# Design review: a nanobody against a TonB-dependent receptor

A strand tryptophan marked this site on a TonB-dependent receptor, with leucine, isoleucine and threonine nearby and several acidic residues around them. Every structure and binding effect described here was predicted by computation, not measured.

Target sequence: MAHFVKLDENNIVIGGVVVNNAALDADNQEASGIAFLNNLYGIEENWKQTSYNNNIRKQYAGIGYTYDPVADVFIAPQPYPSWSLDENFDWQPPTPRPEGERGQWYWDEATLSWVEV

Starting nanobody: AVQLQASGGGFVQPGGSLRLSCAASGFFFGAHAMGWFRQAPGKEREFVSAISSNGGSTYYADSVKGRFTISRDNSKNTVYLQMNSLRAEDTATYYCAAIYGNPRTLNVKGRYWGQGTQVTVSS

Structure prediction before any mutation:
Amino acid sequence: MAHFVKLDENNIVIGGVVVNNAALDADNQEASGIAFLNNLYGIEENWKQTSYNNNIRKQYAGIGYTYDPVADVFIAPQPYPSWSLDENFDWQPPTPRPEGERGQWYWDEATLSWVEV
Amino acid sequence: AVQLQASGGGFVQPGGSLRLSCAASGFFFGAHAMGWFRQAPGKEREFVSAISSNGGSTYYADSVKGRFTISRDNSKNTVYLQMNSLRAEDTATYYCAAIYGNPRTLNVKGRYWGQGTQVTVSS
């Protein structure tokens, strides 16, 4: 089974479908899948292939994920407004999580700090 | 295509002020920390200032602390650098960038770069 998501004009994932591999050209899965879906629904959408096993475009994309066309990756939704992407397009807080062997920590956006539970 | 369009440079006397703007397009601006860097002729590019994705945290190189203020407006996809009390050593091309790394330790790298704007401080 091949997974496809559709993007809005801001490259945000707004929906997804699964396509049987029998409907795809194995040598050109994404292009054949896009053509199949556009024909099936009778409307052209901005489809991108994603992998449930995280084999392409960094990670499996769900509703609310963002596609970065320069890096060709899917980016998870921002967890908190103060967090930023690192080198690998993973979200990082502005304040590093304290190293604690047994402590559990949660992020406090109001104080931009970690609080031990 | 990614664009980071810096503007607001020019000629200014020592002690003067300039405000730089950097308009961003083609990437998820609100997801990125942003930074200003500068490069004088024959020197390596150096870090000037950084701001977290929502503007809640700001960072400055020691040479500009107290004189420069970074800010951003995510509704306009724009980052700013207010430069006050300018000195001759501030003369450089100023670049904005989408950044990653650790600004607390000044270990900051650019992911996407602008073309820069020239700032010249001279009597």

Numbering ran sequentially along each chain, not by an antibody scheme. Each round was compared with the template, meaning the best design up to that point.

## CDR1 and the target's L85 to W91 stretch

Round 1 tried A31I in CDR1. The binder's A31 lay against target L85 and W91 and shared a backbone hydrogen bond with L85. Grafting A31I onto the template left its predicted grip about the same, and the edit was not kept. Isoleucine reached target T66 and I75 as well as L85 and W91, but the pose shifted. Binder F28 met target N10 and I12, while CDR2 lost its hold on target S82 and the backbone of P81 and W83. The gains and losses may have cancelled.

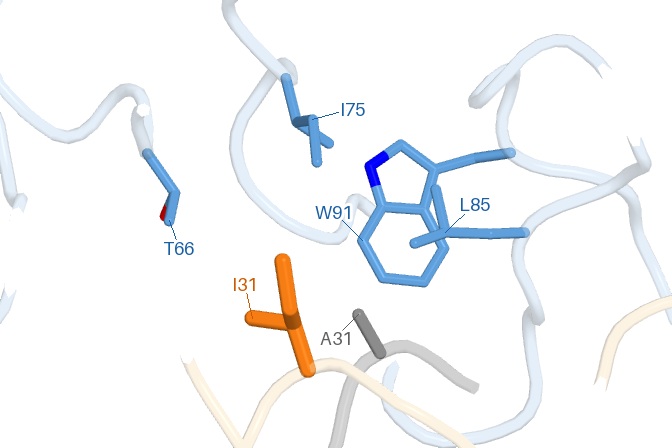
A31I beside target T66, I75, L85 and W91, with the old side chain gray, the new one orange and target residues blue. Throughout, dashed lines are the polar contacts of just the one model drawn; the text counts only contacts that most of the models share.

Round 2 combined F28T+R111A. Binder F28 rested on target T66, while R111 in CDR3 hydrogen-bonded to the backbone of target D86 and E87 and lay against F89. When the binder took on this pair, its predicted engagement was severely impaired, and no reliable pose emerged. Alanine could not offer arginine's side-chain hydrogen bonds, a plausible cost, although neither edit was isolated.

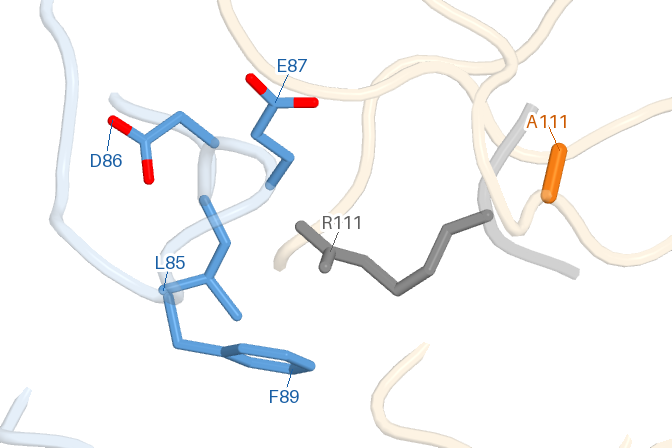
R111A beside target L85, D86, E87 and F89.

Round 3 tried A31P+R111F, replacing the alanine on target L85 and W91 and the arginine on D86, E87 and F89. With these edits, the binder was expected to bind far less avidly, and it could not be placed with confidence. Proline lacks a backbone NH and phenylalanine has no side-chain donor, so either could have broken hydrogen bonds to the target's backbone.

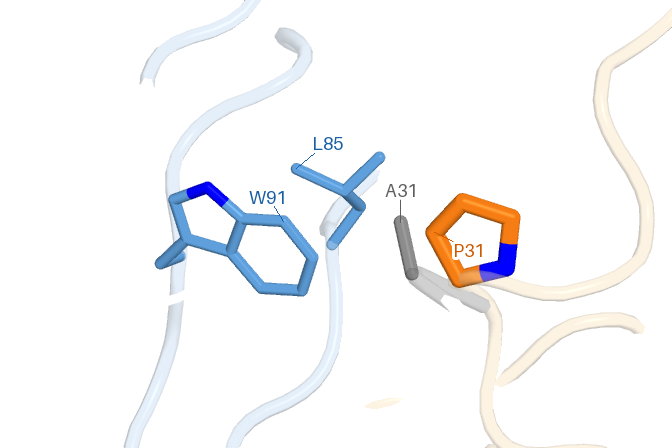
A31P beside target L85 and W91.

Round 4 made Y100V in CDR3, where the tyrosine leaned on target D86 and E87. With this edit made, the binder was predicted to bind much worse, and its position became uncertain. A short, branched valine probably could not cover this polar surface as tyrosine had.

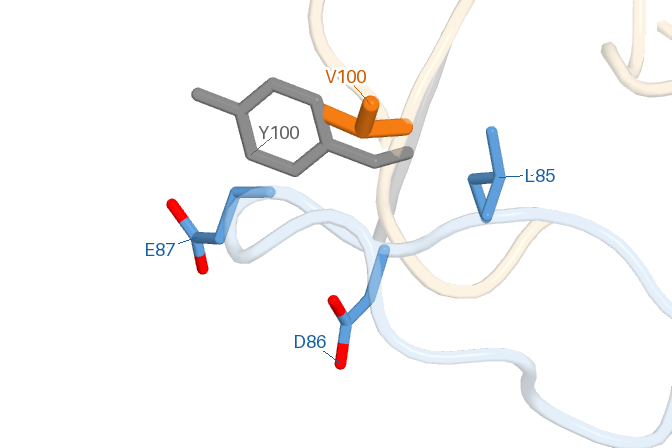
Y100V beside target L85, D86 and E87.

Round 5 tried A31V, again replacing the alanine against target L85 and W91. The edit seemed to hurt predicted binding. No dependable pose was available, so contacts could not explain why valine fared worse than both the smaller alanine and the larger isoleucine.

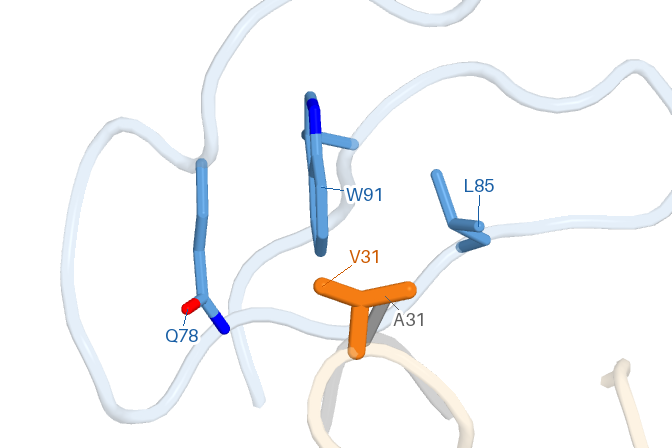
A31V beside target Q78, L85 and W91.

## CDR2 and the surface from Q78 to S84

Round 6 combined S53W+N107D. Binder S53 hydrogen-bonded to target Q78 and S84 and to the backbone of P81 and W83, whereas N107 in CDR3 had no consistent partner on the target. Once the pair was introduced, the modelled interaction weakened sharply, leaving no trustworthy pose. Tryptophan was probably too bulky for the serine's polar niche. The added negative charge might also have been unwelcome at an acidic site, and the two effects could not be separated.

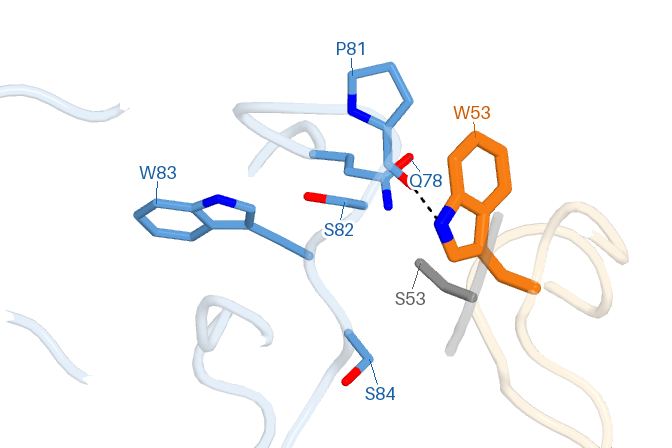
S53W beside target Q78, P81, S82, W83 and S84.

## CDR1 and the patch around T66 and I75

Round 7 applied F28P+A33S to a template that was still the starting design. Binder F28 sat on target T66, and A33 only grazed S84. Grafting the pair onto the template improved its predicted grip, and both edits were carried forward. P28 touched target D68 as well as T66, while S33 remained at the fringe of S84. Binder A31 lost its backbone hydrogen bond with target L85, and binder N54 lost contact with S82. Proline's constrained ring may have set CDR1 in a useful shape, but this round could not divide the credit between the edits.

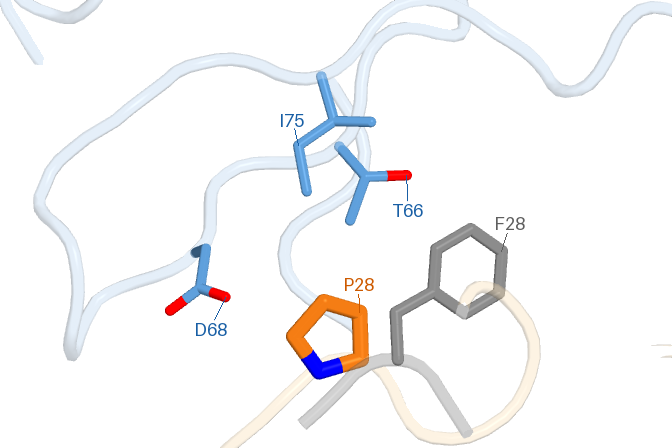
F28P beside target T66, D68 and I75.

Round 8 tried A31I on the new template, where the alanine lay against target W91 alone. When the binder took on the edit, its predicted engagement was greatly enhanced, and this variant became the template. I31 spanned target T66, I75, L85 and W91, although binder S53 gave up its hydrogen bond to the W83 backbone. Burial of a largely hydrophobic patch was the likely benefit. Isoleucine had reached the same residues in round 1 without a net gain, which suggested that F28P+A33S let the loop accommodate it with less disturbance.

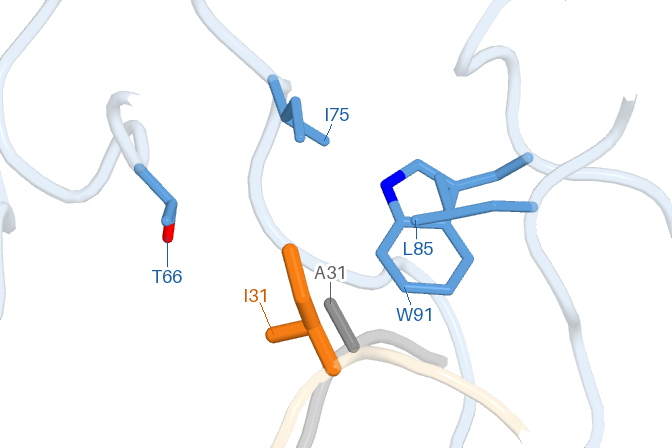
A31I beside target T66, I75, L85 and W91.

Round 9 combined I31M+S53G. Binder I31 covered target T66, I75, L85 and W91, and S53 hydrogen-bonded to Q78. With these edits, the binder was expected to bind much less avidly. Methionine kept T66, I75 and W91 but missed L85, and glycine made no lasting contact. A poorer fit by the flexible methionine, the loss of the serine hydroxyl, or both could have been responsible.

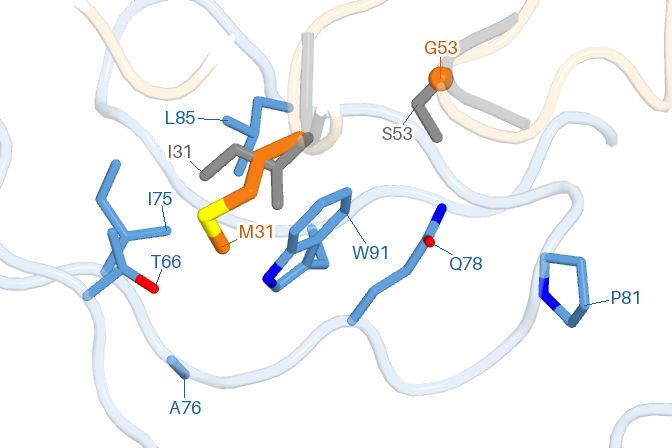
I31M+S53G among target residues including T66, I75, Q78, L85 and W91.

Round 10 tried I31T+S33G, replacing the isoleucine on that same patch and the serine that brushed target S84. With both edits made, the binder was predicted to bind far worse, and no convincing complex formed. Threonine would have brought a hydroxyl and less hydrocarbon to the patch, while glycine might have made CDR1 too flexible.

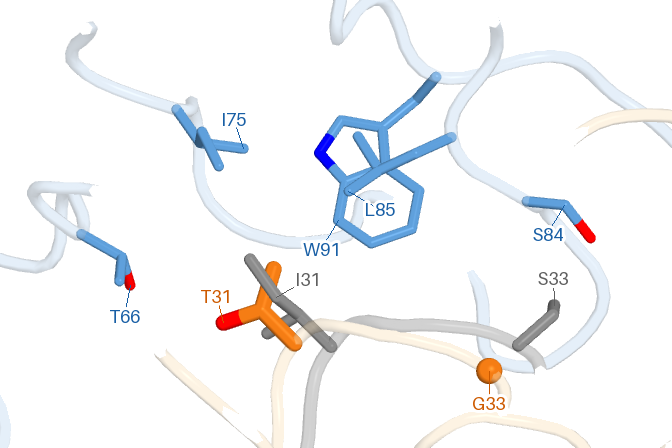
I31T+S33G beside target T66, I75, S84, L85 and W91.

## CDR3 and the acidic residues D68, D86 and E87

Round 11 made Y100N at the tyrosine lying on target D86 and E87. This edit appeared to hurt computed binding. Asparagine still touched both residues, and new hydrogen bonds linked binder G101 to target S84 and L85, and binder N102 to the P94 backbone. Binder R111, however, lost its bond to the E87 backbone. Taken with Y100V, the result suggested that the broad ring supplied packing that smaller side chains could not replace, even with extra hydrogen bonds nearby.

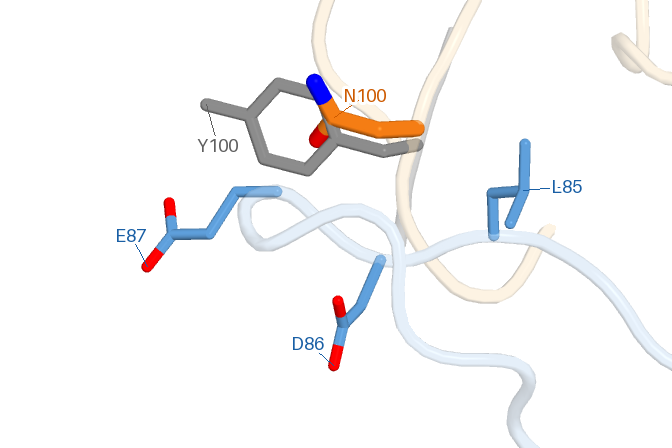
Y100N beside target L85, D86 and E87.

Round 12 tried Y112N. Binder Y112 hydrogen-bonded to target D68 and rested against V70. Once the edit was introduced, the modelled interaction weakened greatly, and the pose was unresolved. Asparagine can donate a hydrogen bond, but it probably lacked the reach for D68 and the nonpolar surface for V70.

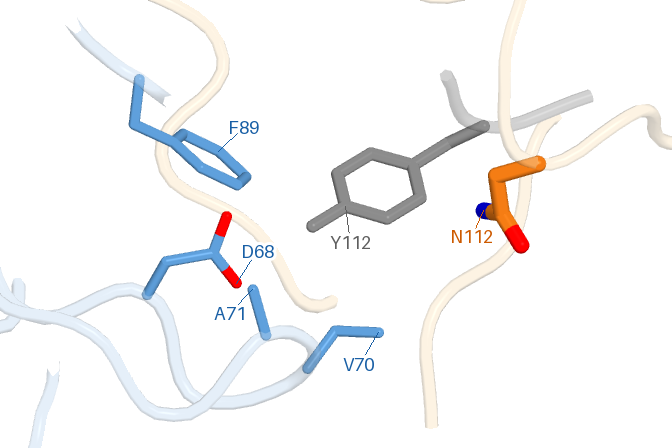
Y112N, laid onto the earlier design's pose, beside target D68, V70, A71 and F89.

Round 13 made Y112I at the same tyrosine on target D68 and V70. Grafting it onto the template greatly loosened the predicted grip. Isoleucine kept the V70 contact but could not hydrogen-bond to D68. Binder R111 formed a salt bridge with D68 and abandoned the backbone of target D86 and E87. Binder H32 lost contact with target L85, while binder G101 gained a backbone bond there. Tyrosine therefore seemed to serve both D68 and V70, perhaps also leaving the arginine free for its usual partners.

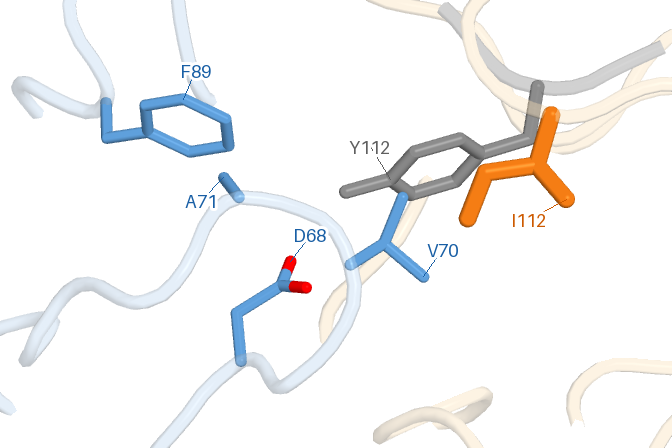
Y112I beside target D68, V70, A71 and F89.

## CDR1 from the D68 edge to W91

Round 14 tried P28A, where the proline lay against target T66 and D68. When the binder took on this edit, its predicted engagement was impaired. Alanine only skimmed T66 and no longer packed against D68. This single edit showed that proline contributed in the model, probably through its ring contacts, its restraint of the loop, or both.

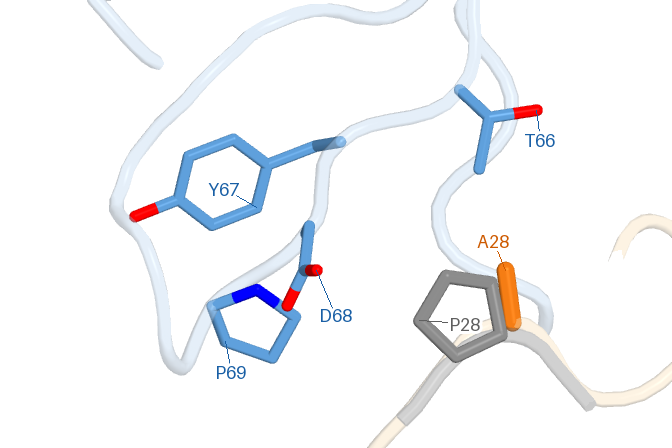
P28A beside target T66, Y67, D68 and P69.

Round 15 combined P28T+I31A, replacing the proline on target T66 and D68 and the isoleucine on T66, I75, L85 and W91. With this pair, the binder was expected to bind far less avidly, and its placement was unreliable. The result agreed with rounds 8 and 14, which had favored isoleucine and proline, but each edit's share of the loss was unknown.

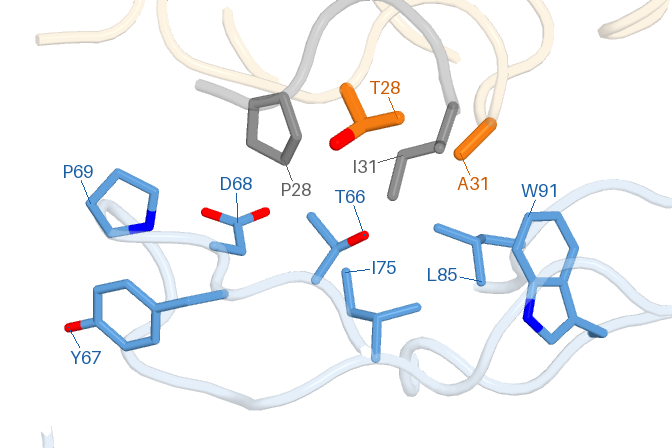
P28T+I31A among target residues including T66, D68, I75, L85 and W91.

Round 16 tried I31T+L106A. Binder I31 covered target T66, I75, L85 and W91, while L106 in CDR3 had no regular target contact. With these edits made, the binder was predicted to bind worse. Threonine retained only W91, and A106 found no steady partner. Reduced coverage of the patch was the simplest explanation, although an indirect effect of L106A on CDR3 remained possible.

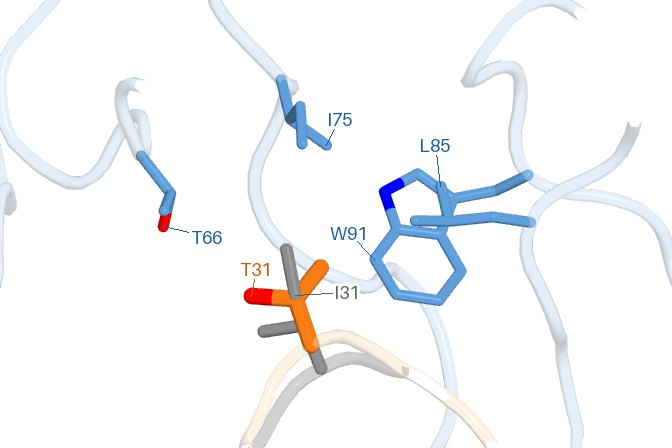
I31T beside target T66, I75, L85 and W91.

## CDR3 and the target backbone near F89

Round 17 made R111K. The arginine hydrogen-bonded to the backbone of target D86 and E87 and lay on F89. The edit seemed to hurt predicted binding severely, and no credible pose remained. Because lysine kept the positive charge, the likely requirement was arginine's flat guanidinium group, which can donate hydrogen bonds in several directions while lying against an aromatic ring.

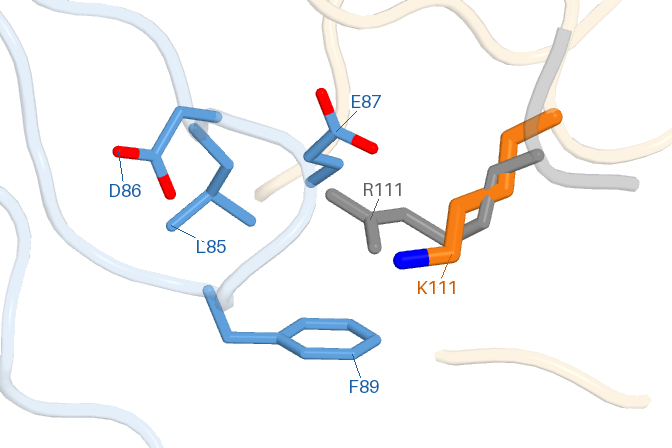
R111K beside target L85, D86, E87 and F89.

## The interface as a whole

The best design was the template from round 8, carrying F28P+A31I+A33S. It was predicted to bind far better than the start, with moderate confidence in the modelled interface.

Final nanobody: AVQLQASGGGFVQPGGSLRLSCAASGFPFGIHSMGWFRQAPGKEREFVSAISSNGGSTYYADSVKGRFTISRDNSKNTVYLQMNSLRAEDTATYYCAAIYGNPRTLNVKGRYWGQGTQVTVSS

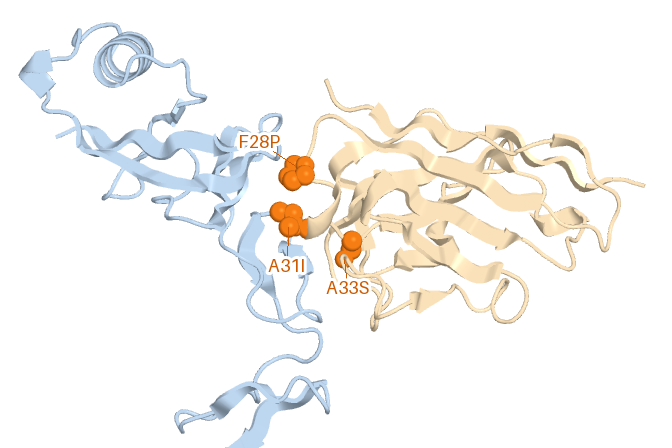
The whole final complex, with the target pale blue, the binder pale orange and the side chains that differ from the start shown as orange spheres.

In CDR1, the predictions favored proline at binder position 28, against target T66 and D68, and isoleucine at 31, across T66, I75, L85 and W91. The isoleucine helped only once P28 and S33 were present, and the serine's own contribution was never isolated. In CDR2, they favored keeping the small, polar S53 beside target Q78, though that evidence came only from paired edits.

In CDR3, they favored tyrosine at 100 over target D86 and E87, arginine at 111 for the backbone of those residues and for F89, and tyrosine at 112 for D68 and V70. Binder V2, H32 and R104 touched target V70, L85 and P94 respectively, but were never varied.

The predictions argued against shrinking either tyrosine, putting alanine at 28 or, less directly, putting threonine at 31. They also argued against trusting a swap because it looked conservative: lysine did not stand in for arginine at 111, nor valine for isoleucine at 31.